# A nanobody against the S1 motif domain of Dhx8

The target was the S1 motif domain of the ATP-dependent RNA helicase Dhx8 from *Dictyostelium discoideum*. The site spanned a face of strands and its bordering loops, mixing aromatic, aliphatic and polar side chains. All structures and binding changes described here were computed by a prediction model, not measured.

Target sequence: YKIYDGKVSSINDYGCFVTLEGIAGRRDGLVHISQILSGRTKLNHPSDVVKRNQQVKVKILSVASSKISLSMK

Starting nanobody: QVQLVESGGGLVQAGGTLKLSCAASGSDSDFIVMAWYRQAPGKQRELVASIAFDGATYYADSVKGRFTISKDNAENTLYLRMNSLKPEDTAVYYCKAVPWDDDGDGHYWGQGTQVTVSS

The two are predicted to dock like this:
Amino acid sequence: YKIYDGKVSSINDYGCFVTLEGIAGRRDGLVHISQILSGRTKLNHPSDVVKRNQQVKVKILSVASSKISLSMK
Amino acid sequence: QVQLVESGGGLVQAGGTLKLSCAASGSDSDFIVMAWYRQAPGKQRELVASIAFDGATYYADSVKGRFTISKDNAENTLYLRMNSLKPEDTAVYYCKAVPWDDDGDGHYWGQGTQVTVSS
Repeated sequence: YKIYDGKVSSINDYGCFVTLEGIAGRRDGLVHISQILSGRTKLNHPSDVVKRNQQVKVKILSVASSKISLSMK
Repeated sequence: QVQLVESGGGLVQAGGTLKLSCAASGSDSDFIVMAWYRQAPGKQRELVASIAFDGATYYADSVKGRFTISKDNAENTLYLRMNSLKPEDTAVYYCKAVPWDDDGDGHYWGQGTQVTVSS
């Protein structure tokens, strides 16, 4: 899987949205909470691991009808 | 606009099973996430389970192994099968749908369905 740079644009209890960088136009995708790497800490909320505006690395899992699924794992 | 209608709640004894349904109606919409939340009296609403458009699921630790979230895309209906119910599961259960947009700011909530688990 190709790794992209992105920035966390919003954080919700079900996951976070990430704006992909280095791609023409603004492209956002969802990192579902199941796809956030928590290491040794139990993950109760994505904010336990990520912050708004944080630079992150993500993989594209799927693209369907302009919906983008991302993973941090 | 989208309307979410929950059903399937009720009174059940501990160890019992319930299946909640959330029917989405209104204009055609694809949801990026659908989820079940619950709120017990005097507590904050908490995420119980979620399912993303690609099928990824999440469960709160308190319900893992007992609850199953699923979605029927043909019926546009979200389900929560609840097995081995405990009195601690007593709450109003809410359906949430997050429509597709640039950053996921929009969402719809149902009015809730009461689940009461007696000992």

Numbering runs sequentially along each chain, not by an antibody scheme. Every substitution was in the binder, and each mutant was built from and compared with the current lead, initially the starting nanobody.

## Around the target's Tyr14 and Lys67

Val33→Ala, Tyr58→Phe and Val98→Asp together were predicted to be tolerated, and the lead stayed. Binder positions 33 and 98 still lay against the target's Tyr14, with Asp98 adding a hydrogen bond to it. Phe58 kept the contact with the target's Ile33, suggesting that the ring mattered more than the hydroxyl.

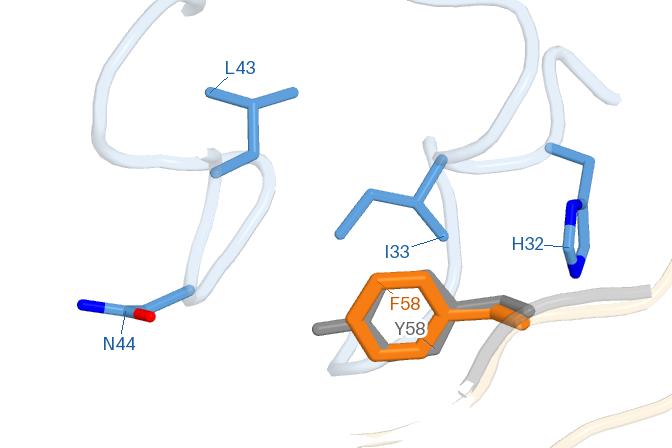
Tyr58→Phe near target His32, Ile33, Leu43 and Asn44, with the old side chain gray, the new one orange and target residues blue. Dashes in these pictures mark polar contacts in a single prediction; some don't hold up in repeat predictions, and the text doesn't count them.

The mutant with Asp30→Gln, Val98→Thr and Asp102→Tyr ranked worse and could not be placed reliably on the target. Neutral glutamine could not reproduce the salt bridge from binder Asp30 to target Lys67, which was one possible cost. Binder Asp102 had only grazed the target's Asp28.

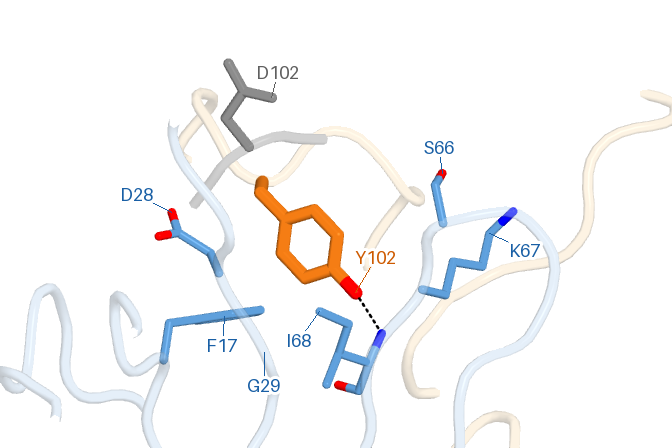
Asp102→Tyr with target Phe17, Asp28, Gly29, Ser66, Lys67 and Ile68.

Pairing Asp30→Pro with Val98→Thr was predicted to be damaging, again leaving the binding mode uncertain. Like the previous mutant, it removed the charge facing target Lys67 and put threonine where valine had met target Tyr14, so the two effects could not be separated.

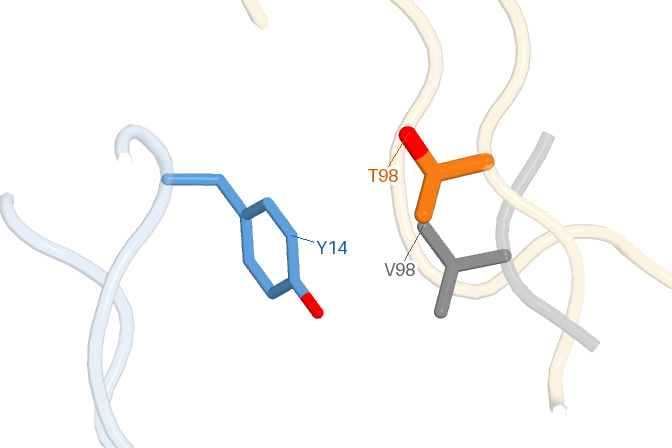
Val98→Thr beside target Tyr14.

## CDR2 and the surface near the target's His32

Val33→Lys, Ala56→Asn and Tyr58→Phe ranked far worse, with no dependable model of the complex. In the lead, these positions had rested on the target's Tyr14, His32 and Ile33, respectively. Phe58 had already appeared in a tolerated mutant, so suspicion fell on the charged Lys33 or the polar Asn56.

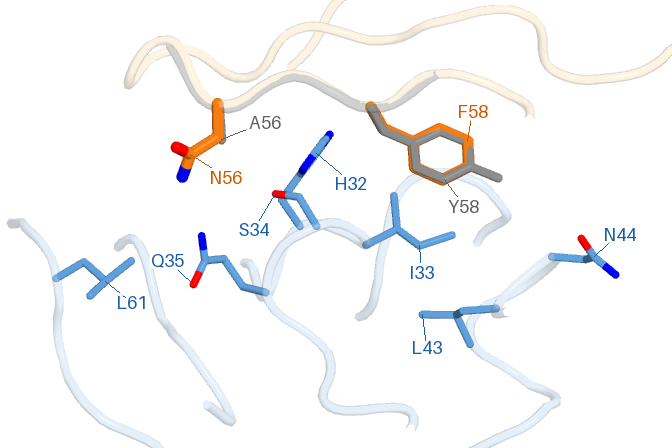
Tyr58→Phe and Ala56→Asn, laid onto the earlier design's pose, with target His32, Ile33, Ser34 and Gln35.

Ile32→Leu, Phe53→Ile and Asp103→Asn left the ranking essentially unchanged, and the lead was kept. Binder Leu32 still covered target Phe17 and Leu30, but Ile53 largely let go of the target strand from Lys67 to Ser69, and binder Asp54 lost its hydrogen bond there. A new hydrogen bond from Asn103 to target Ser9 may have compensated.

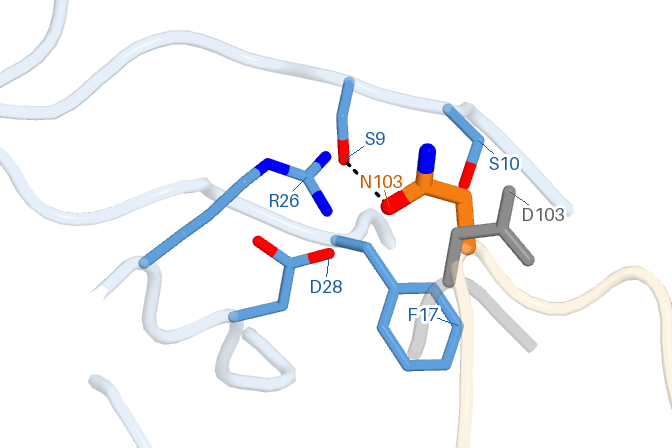
Asp103→Asn with target Ser9, Ser10, Phe17, Arg26 and Asp28.

Ala56→Asn with Gly106→Ala was predicted to be advantageous and became the current lead. Alanine at 56 had simply leaned on target His32, whereas asparagine reached target Gln35 and hydrogen-bonded to it, a natural pairing of amides. Position 106 had no lasting target contact in either form, making Asn56 the likelier contributor.

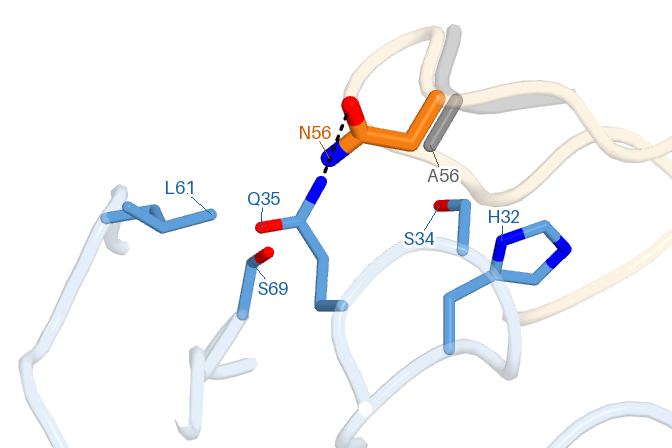
Ala56→Asn with target His32, Ser34, Gln35, Leu61 and Ser69.

Phe53→Trp, Asn56→Ser and Tyr58→Arg were expected to hurt badly, and the model settled on no convincing arrangement. All were in CDR2. Tryptophan may have crowded the target's Ala64, Ile68 and Ser69, serine may have fallen short of its Gln35, and arginine brought charge to its nonpolar Ile33.

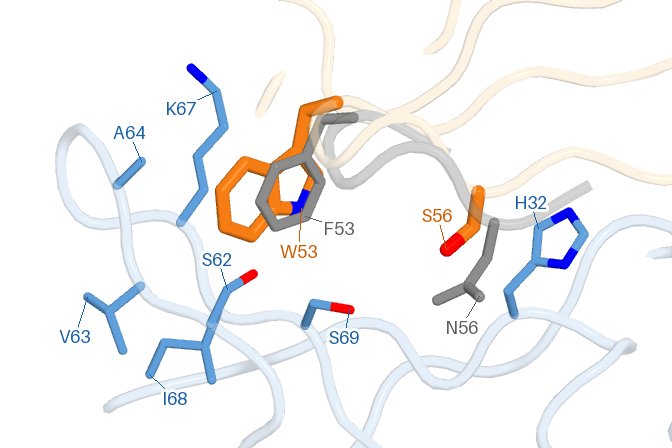
Phe53→Trp and Asn56→Ser with target His32, Ala64, Lys67, Ile68 and Ser69.

## CDR1 and its neighbours across the strand face

The combination of Asp30→Glu and Val98→Pro ranked worse. Binder Asp30 had no persistent contact in this lead, while Glu30 formed a backbone hydrogen bond with target Lys67, and Pro98 stayed on target Tyr14. Binder Asp54 drew back from target Ser69, but packing was gained elsewhere, so the contacts did not explain the drop.

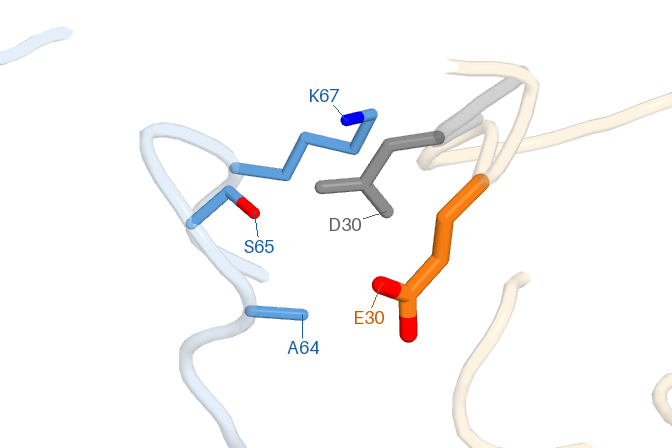
Asp30→Glu with target Ala64, Ser65 and Lys67, the old binder laid onto the new pose.

Asp30→Ser, Ile51→Pro and Lys96→Arg were predicted to be tolerated but were not carried forward. Arg96 preserved the salt bridge to target Asp13 and also lay against target Tyr14. Pro51 made a backbone hydrogen bond with target His32, and Ser30 stayed unengaged. Losses such as binder Ile32 leaving target Phe17 may have cancelled the gains.

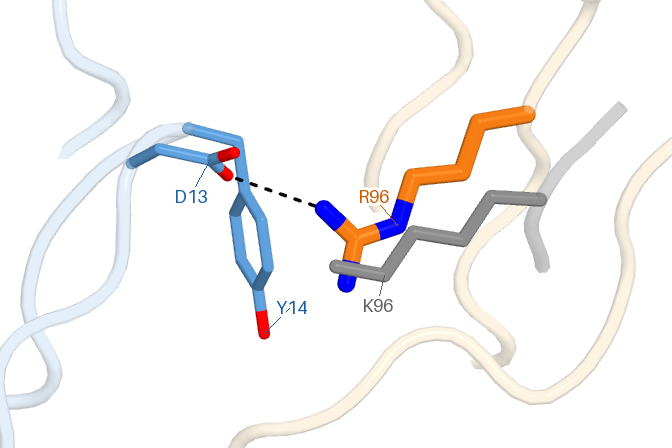
Lys96→Arg with target Asp13 and Tyr14.

A large loss was predicted for Val33→Phe, Phe53→Leu and Thr57→His, whose placement on the target remained unresolved. Phenylalanine may have been too bulky beside target Tyr14, while leucine removed the flat ring lying on target Ile68 and Ser69. Binder Thr57 had been only marginally involved.

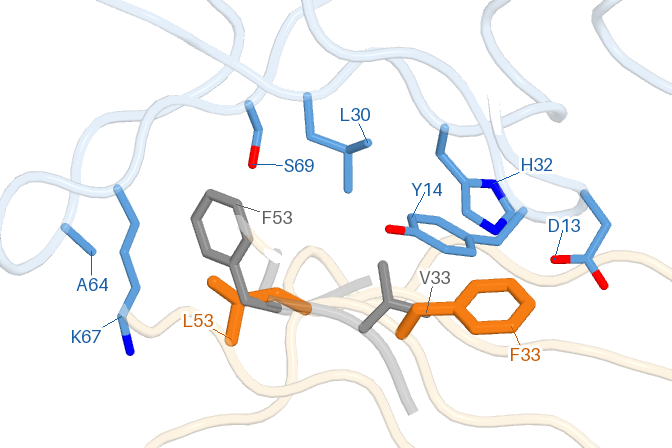
Phe53→Leu and Val33→Phe with target Tyr14, Leu30, His32, Lys67 and Ser69.

Phe31→Tyr, Val33→Lys and Asn56→Ser also ranked far worse and gave no trustworthy complex. Binder Phe31 had made no regular contact, whereas Lys33 and Ser56 had each featured in an earlier steep decline. Charge against target Tyr14 and a shortened reach toward target Gln35 were both plausible causes.

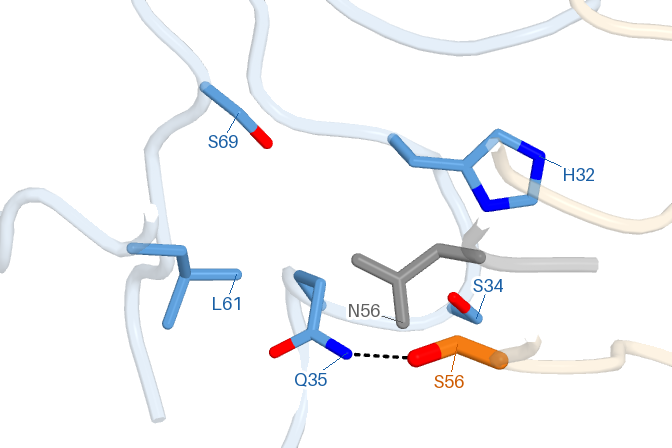
Asn56→Ser with target His32, Ser34, Gln35, Leu61 and Ser69.

## From the target's Leu30 to its Ser69

Val33→Leu, Ala52→Asp and Asp54→Ala ranked far better, and this mutant became the current lead. Leu33 kept target Tyr14 and extended to target Leu30, probably filling nonpolar space that valine left open. Asp52 packed against target His32, as alanine had. Ala54 gave up the hydrogen bond to target Ser69, which was evidently dispensable in this combination. Binder Asp30 now lay against target Lys67, and binder Asn56 against target His32. No single substitution could be given the credit.

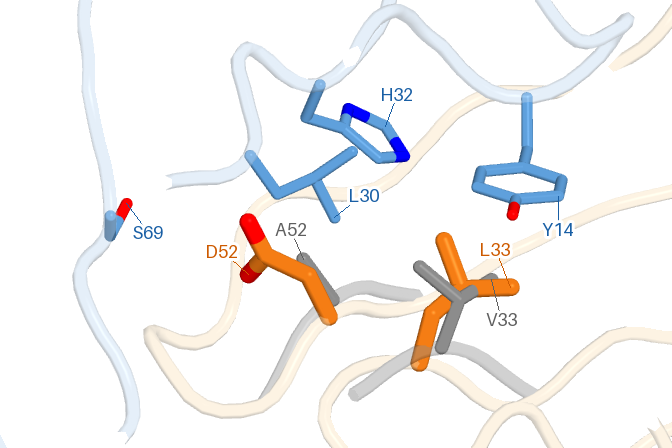
Val33→Leu and Ala52→Asp with target Tyr14, Leu30, His32 and Ser69.

Asp30→Tyr with Asp103→Met was predicted to be strongly damaging. Tyr30 still touched target Lys67 but could not form the salt bridge present in this lead. Met103 retained the backbone hydrogen bond with target Ser10, so the lost charge pairing was the most visible cost.

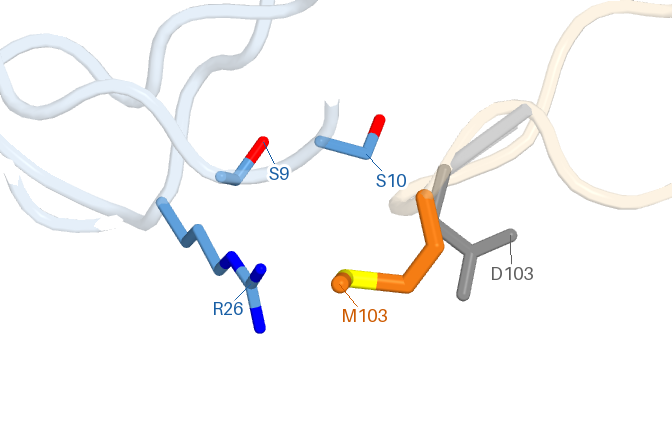
Asp103→Met with target Ser9, Ser10 and Arg26.

Phe53→Leu and Asn56→Thr were expected to hurt substantially. Leu53 touched target Ser62 but no longer reached target Ala64 or Ile68, and Thr56 sat against target Gln35 without hydrogen-bonding to it. Binder Asp30 also traded its salt bridge for hydrogen bonds, suggesting that changes in CDR2 were felt in CDR1.

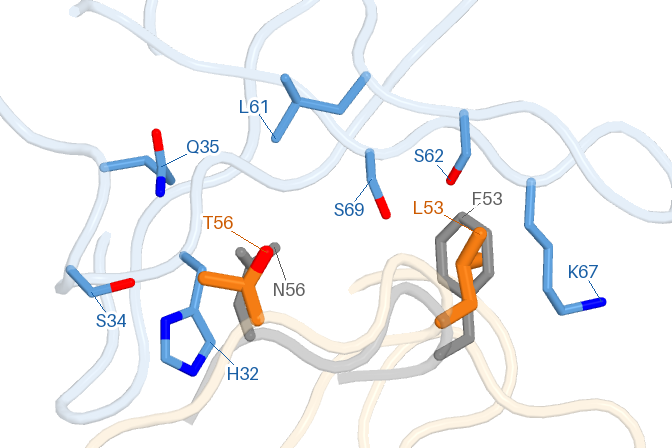
Phe53→Leu and Asn56→Thr with target His32, Gln35, Ser62, Lys67 and Ser69.

The mutant carrying Asp30→Pro, Asp103→Ser and Gly104→Asp ranked worse. Pro30 kept only packing against target Lys67, and Ser103 lost the backbone hydrogen bond with target Ser10. Asp104 lacked even the light contacts that glycine had made, so both CDR1 and CDR3 appeared to loosen.

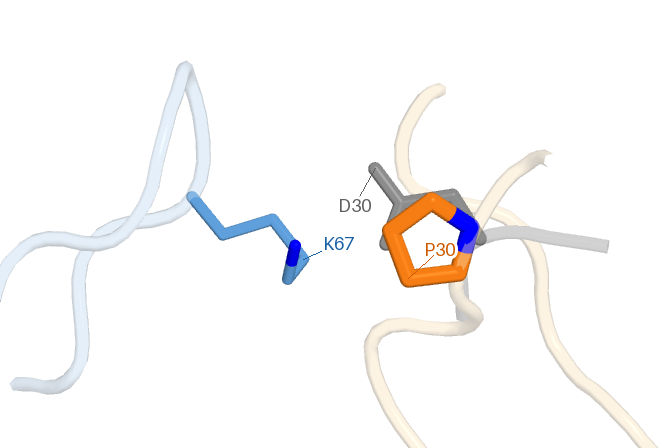
Asp30→Pro beside target Lys67.

Ile32→Leu, Asp52→Ala and Asn56→Leu fell far below the lead in the ranking. Leu56 roughly matched asparagine's shape but could not hydrogen-bond to target Gln35, while Ala52 still met target His32. Leu32 lost touch with target Lys67, binder Asp30 lost its salt bridge, and binder Leu33 left target Leu30. Leu32 had been in a tolerated mutant earlier, so it was not necessarily responsible.

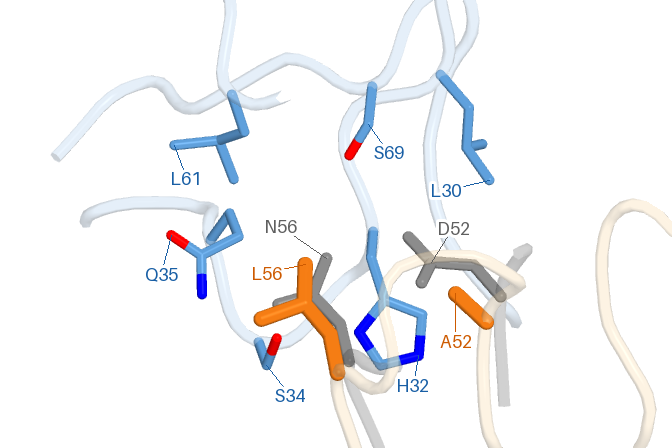
Asn56→Leu and Asp52→Ala with target Leu30, His32, Gln35 and Ser69.

## CDR3 and CDR2 at the target's Ser66 and Gln35

Trp100→Asn, Asp102→Gly and His107→Asp were expected to help, and the mutant took over as the current lead. Tryptophan had only rested on target Ser66 and Lys67. Asn100 kept the lysine contact and hydrogen-bonded to Ser66, including its backbone, which suggested that this polar loop suited a small amide. Gly102 merely brushed target Phe17, and Asp107 stayed clear of the target.

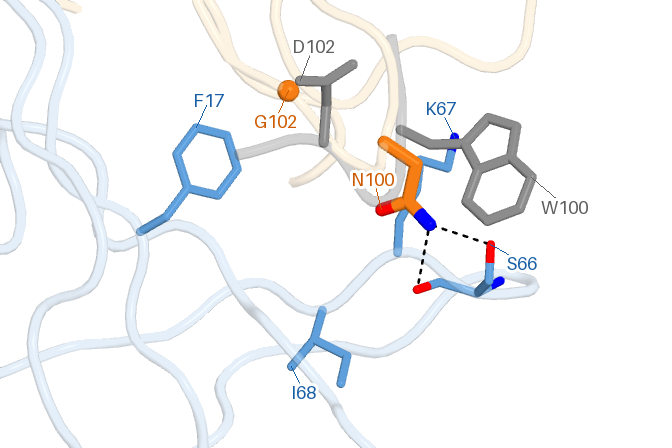
Trp100→Asn and Asp102→Gly with target Phe17, Ser66, Lys67 and Ile68.

Ser50→Leu with Asn56→Leu ranked far worse. Leu50 replaced a hydrogen bond to target His32 with packing on that residue and target Tyr14. Leu56 made a backbone hydrogen bond with the same histidine but lost the one to target Gln35. New polar contacts from binder Asp52 and Lys96 apparently did not make up for greasy side chains at this polar patch.

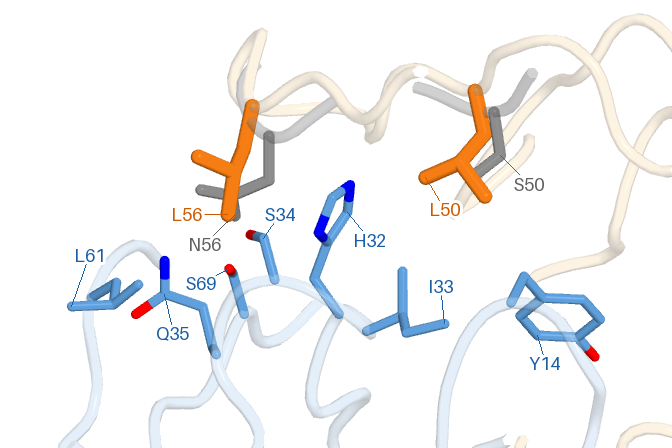
Asn56→Leu and Ser50→Leu with target Tyr14, His32, Ser34 and Gln35.

Asp52→Ala and Asn100→Trp, both returns to starting residues, were predicted to be damaging. Trp100 packed without hydrogen-bonding to target Ser66. Ala52 remained on target His32, but binder Asn56 lost its hydrogen bond to target Gln35. Asp52 may have helped to position CDR2, although the two reversions were not separated.

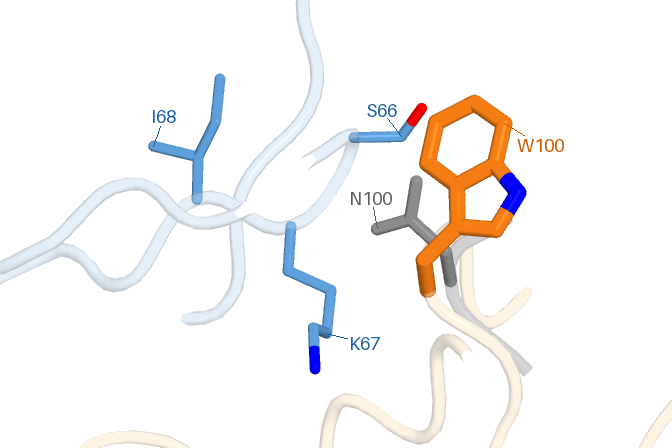
Asn100→Trp with target Ser66, Lys67 and Ile68.

## What the target wants from a binder

The best design was the lead formed by Trp100→Asn, Asp102→Gly and His107→Asp, which also carried Val33→Leu, Ala52→Asp, Asp54→Ala, Ala56→Asn and Gly106→Ala. It ranked far better than the start, with a confidently predicted interface.

Final nanobody: QVQLVESGGGLVQAGGTLKLSCAASGSDSDFILMAWYRQAPGKQRELVASIDFAGNTYYADSVKGRFTISKDNAENTLYLRMNSLKPEDTAVYYCKAVPNDGDGDADYWGQGTQVTVSS

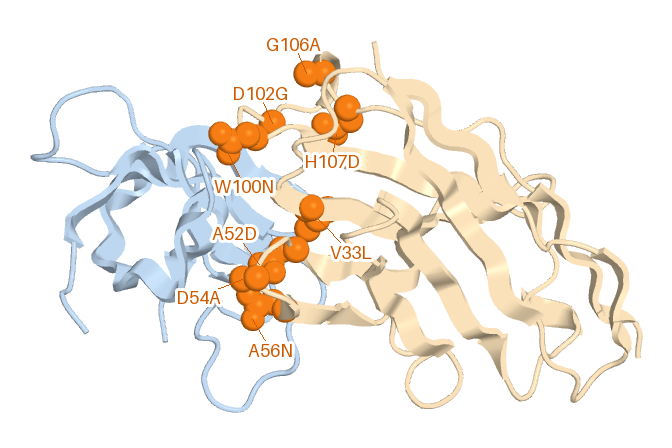
The final complex, with the target pale blue, the binder pale orange and side chains that differ from the start as orange spheres.

The predictions favored a nonpolar centre with well-matched polar contacts around it, though substitutions always came in groups and individual roles remained inferences. Medium aliphatic side chains suited binder positions 32, 33 and 98, covering the target's Phe17, Leu30 and Tyr14. Aromatic rings suited binder position 53, along the target's Lys67 to Ser69, and position 58, on its Ile33.

Around that centre, the predictions favored binder Asn56 for target Gln35, Asn100 for target Ser66, and Ser50 and Asp52 beside target His32. Binder Asp30 paired with target Lys67, although serine was tolerated in a lead lacking that salt bridge. In the framework, binder Tyr37 and Leu47 met target Asp13, and binder Asp61 paired with target Lys42.

The predictions argued against lysine or phenylalanine at binder position 33, leucine or tryptophan at 53, leucine at 50, and serine, threonine or leucine in place of Asn56. Mutants that swapped the polar side chains at the rim for purely nonpolar packing generally ranked worse.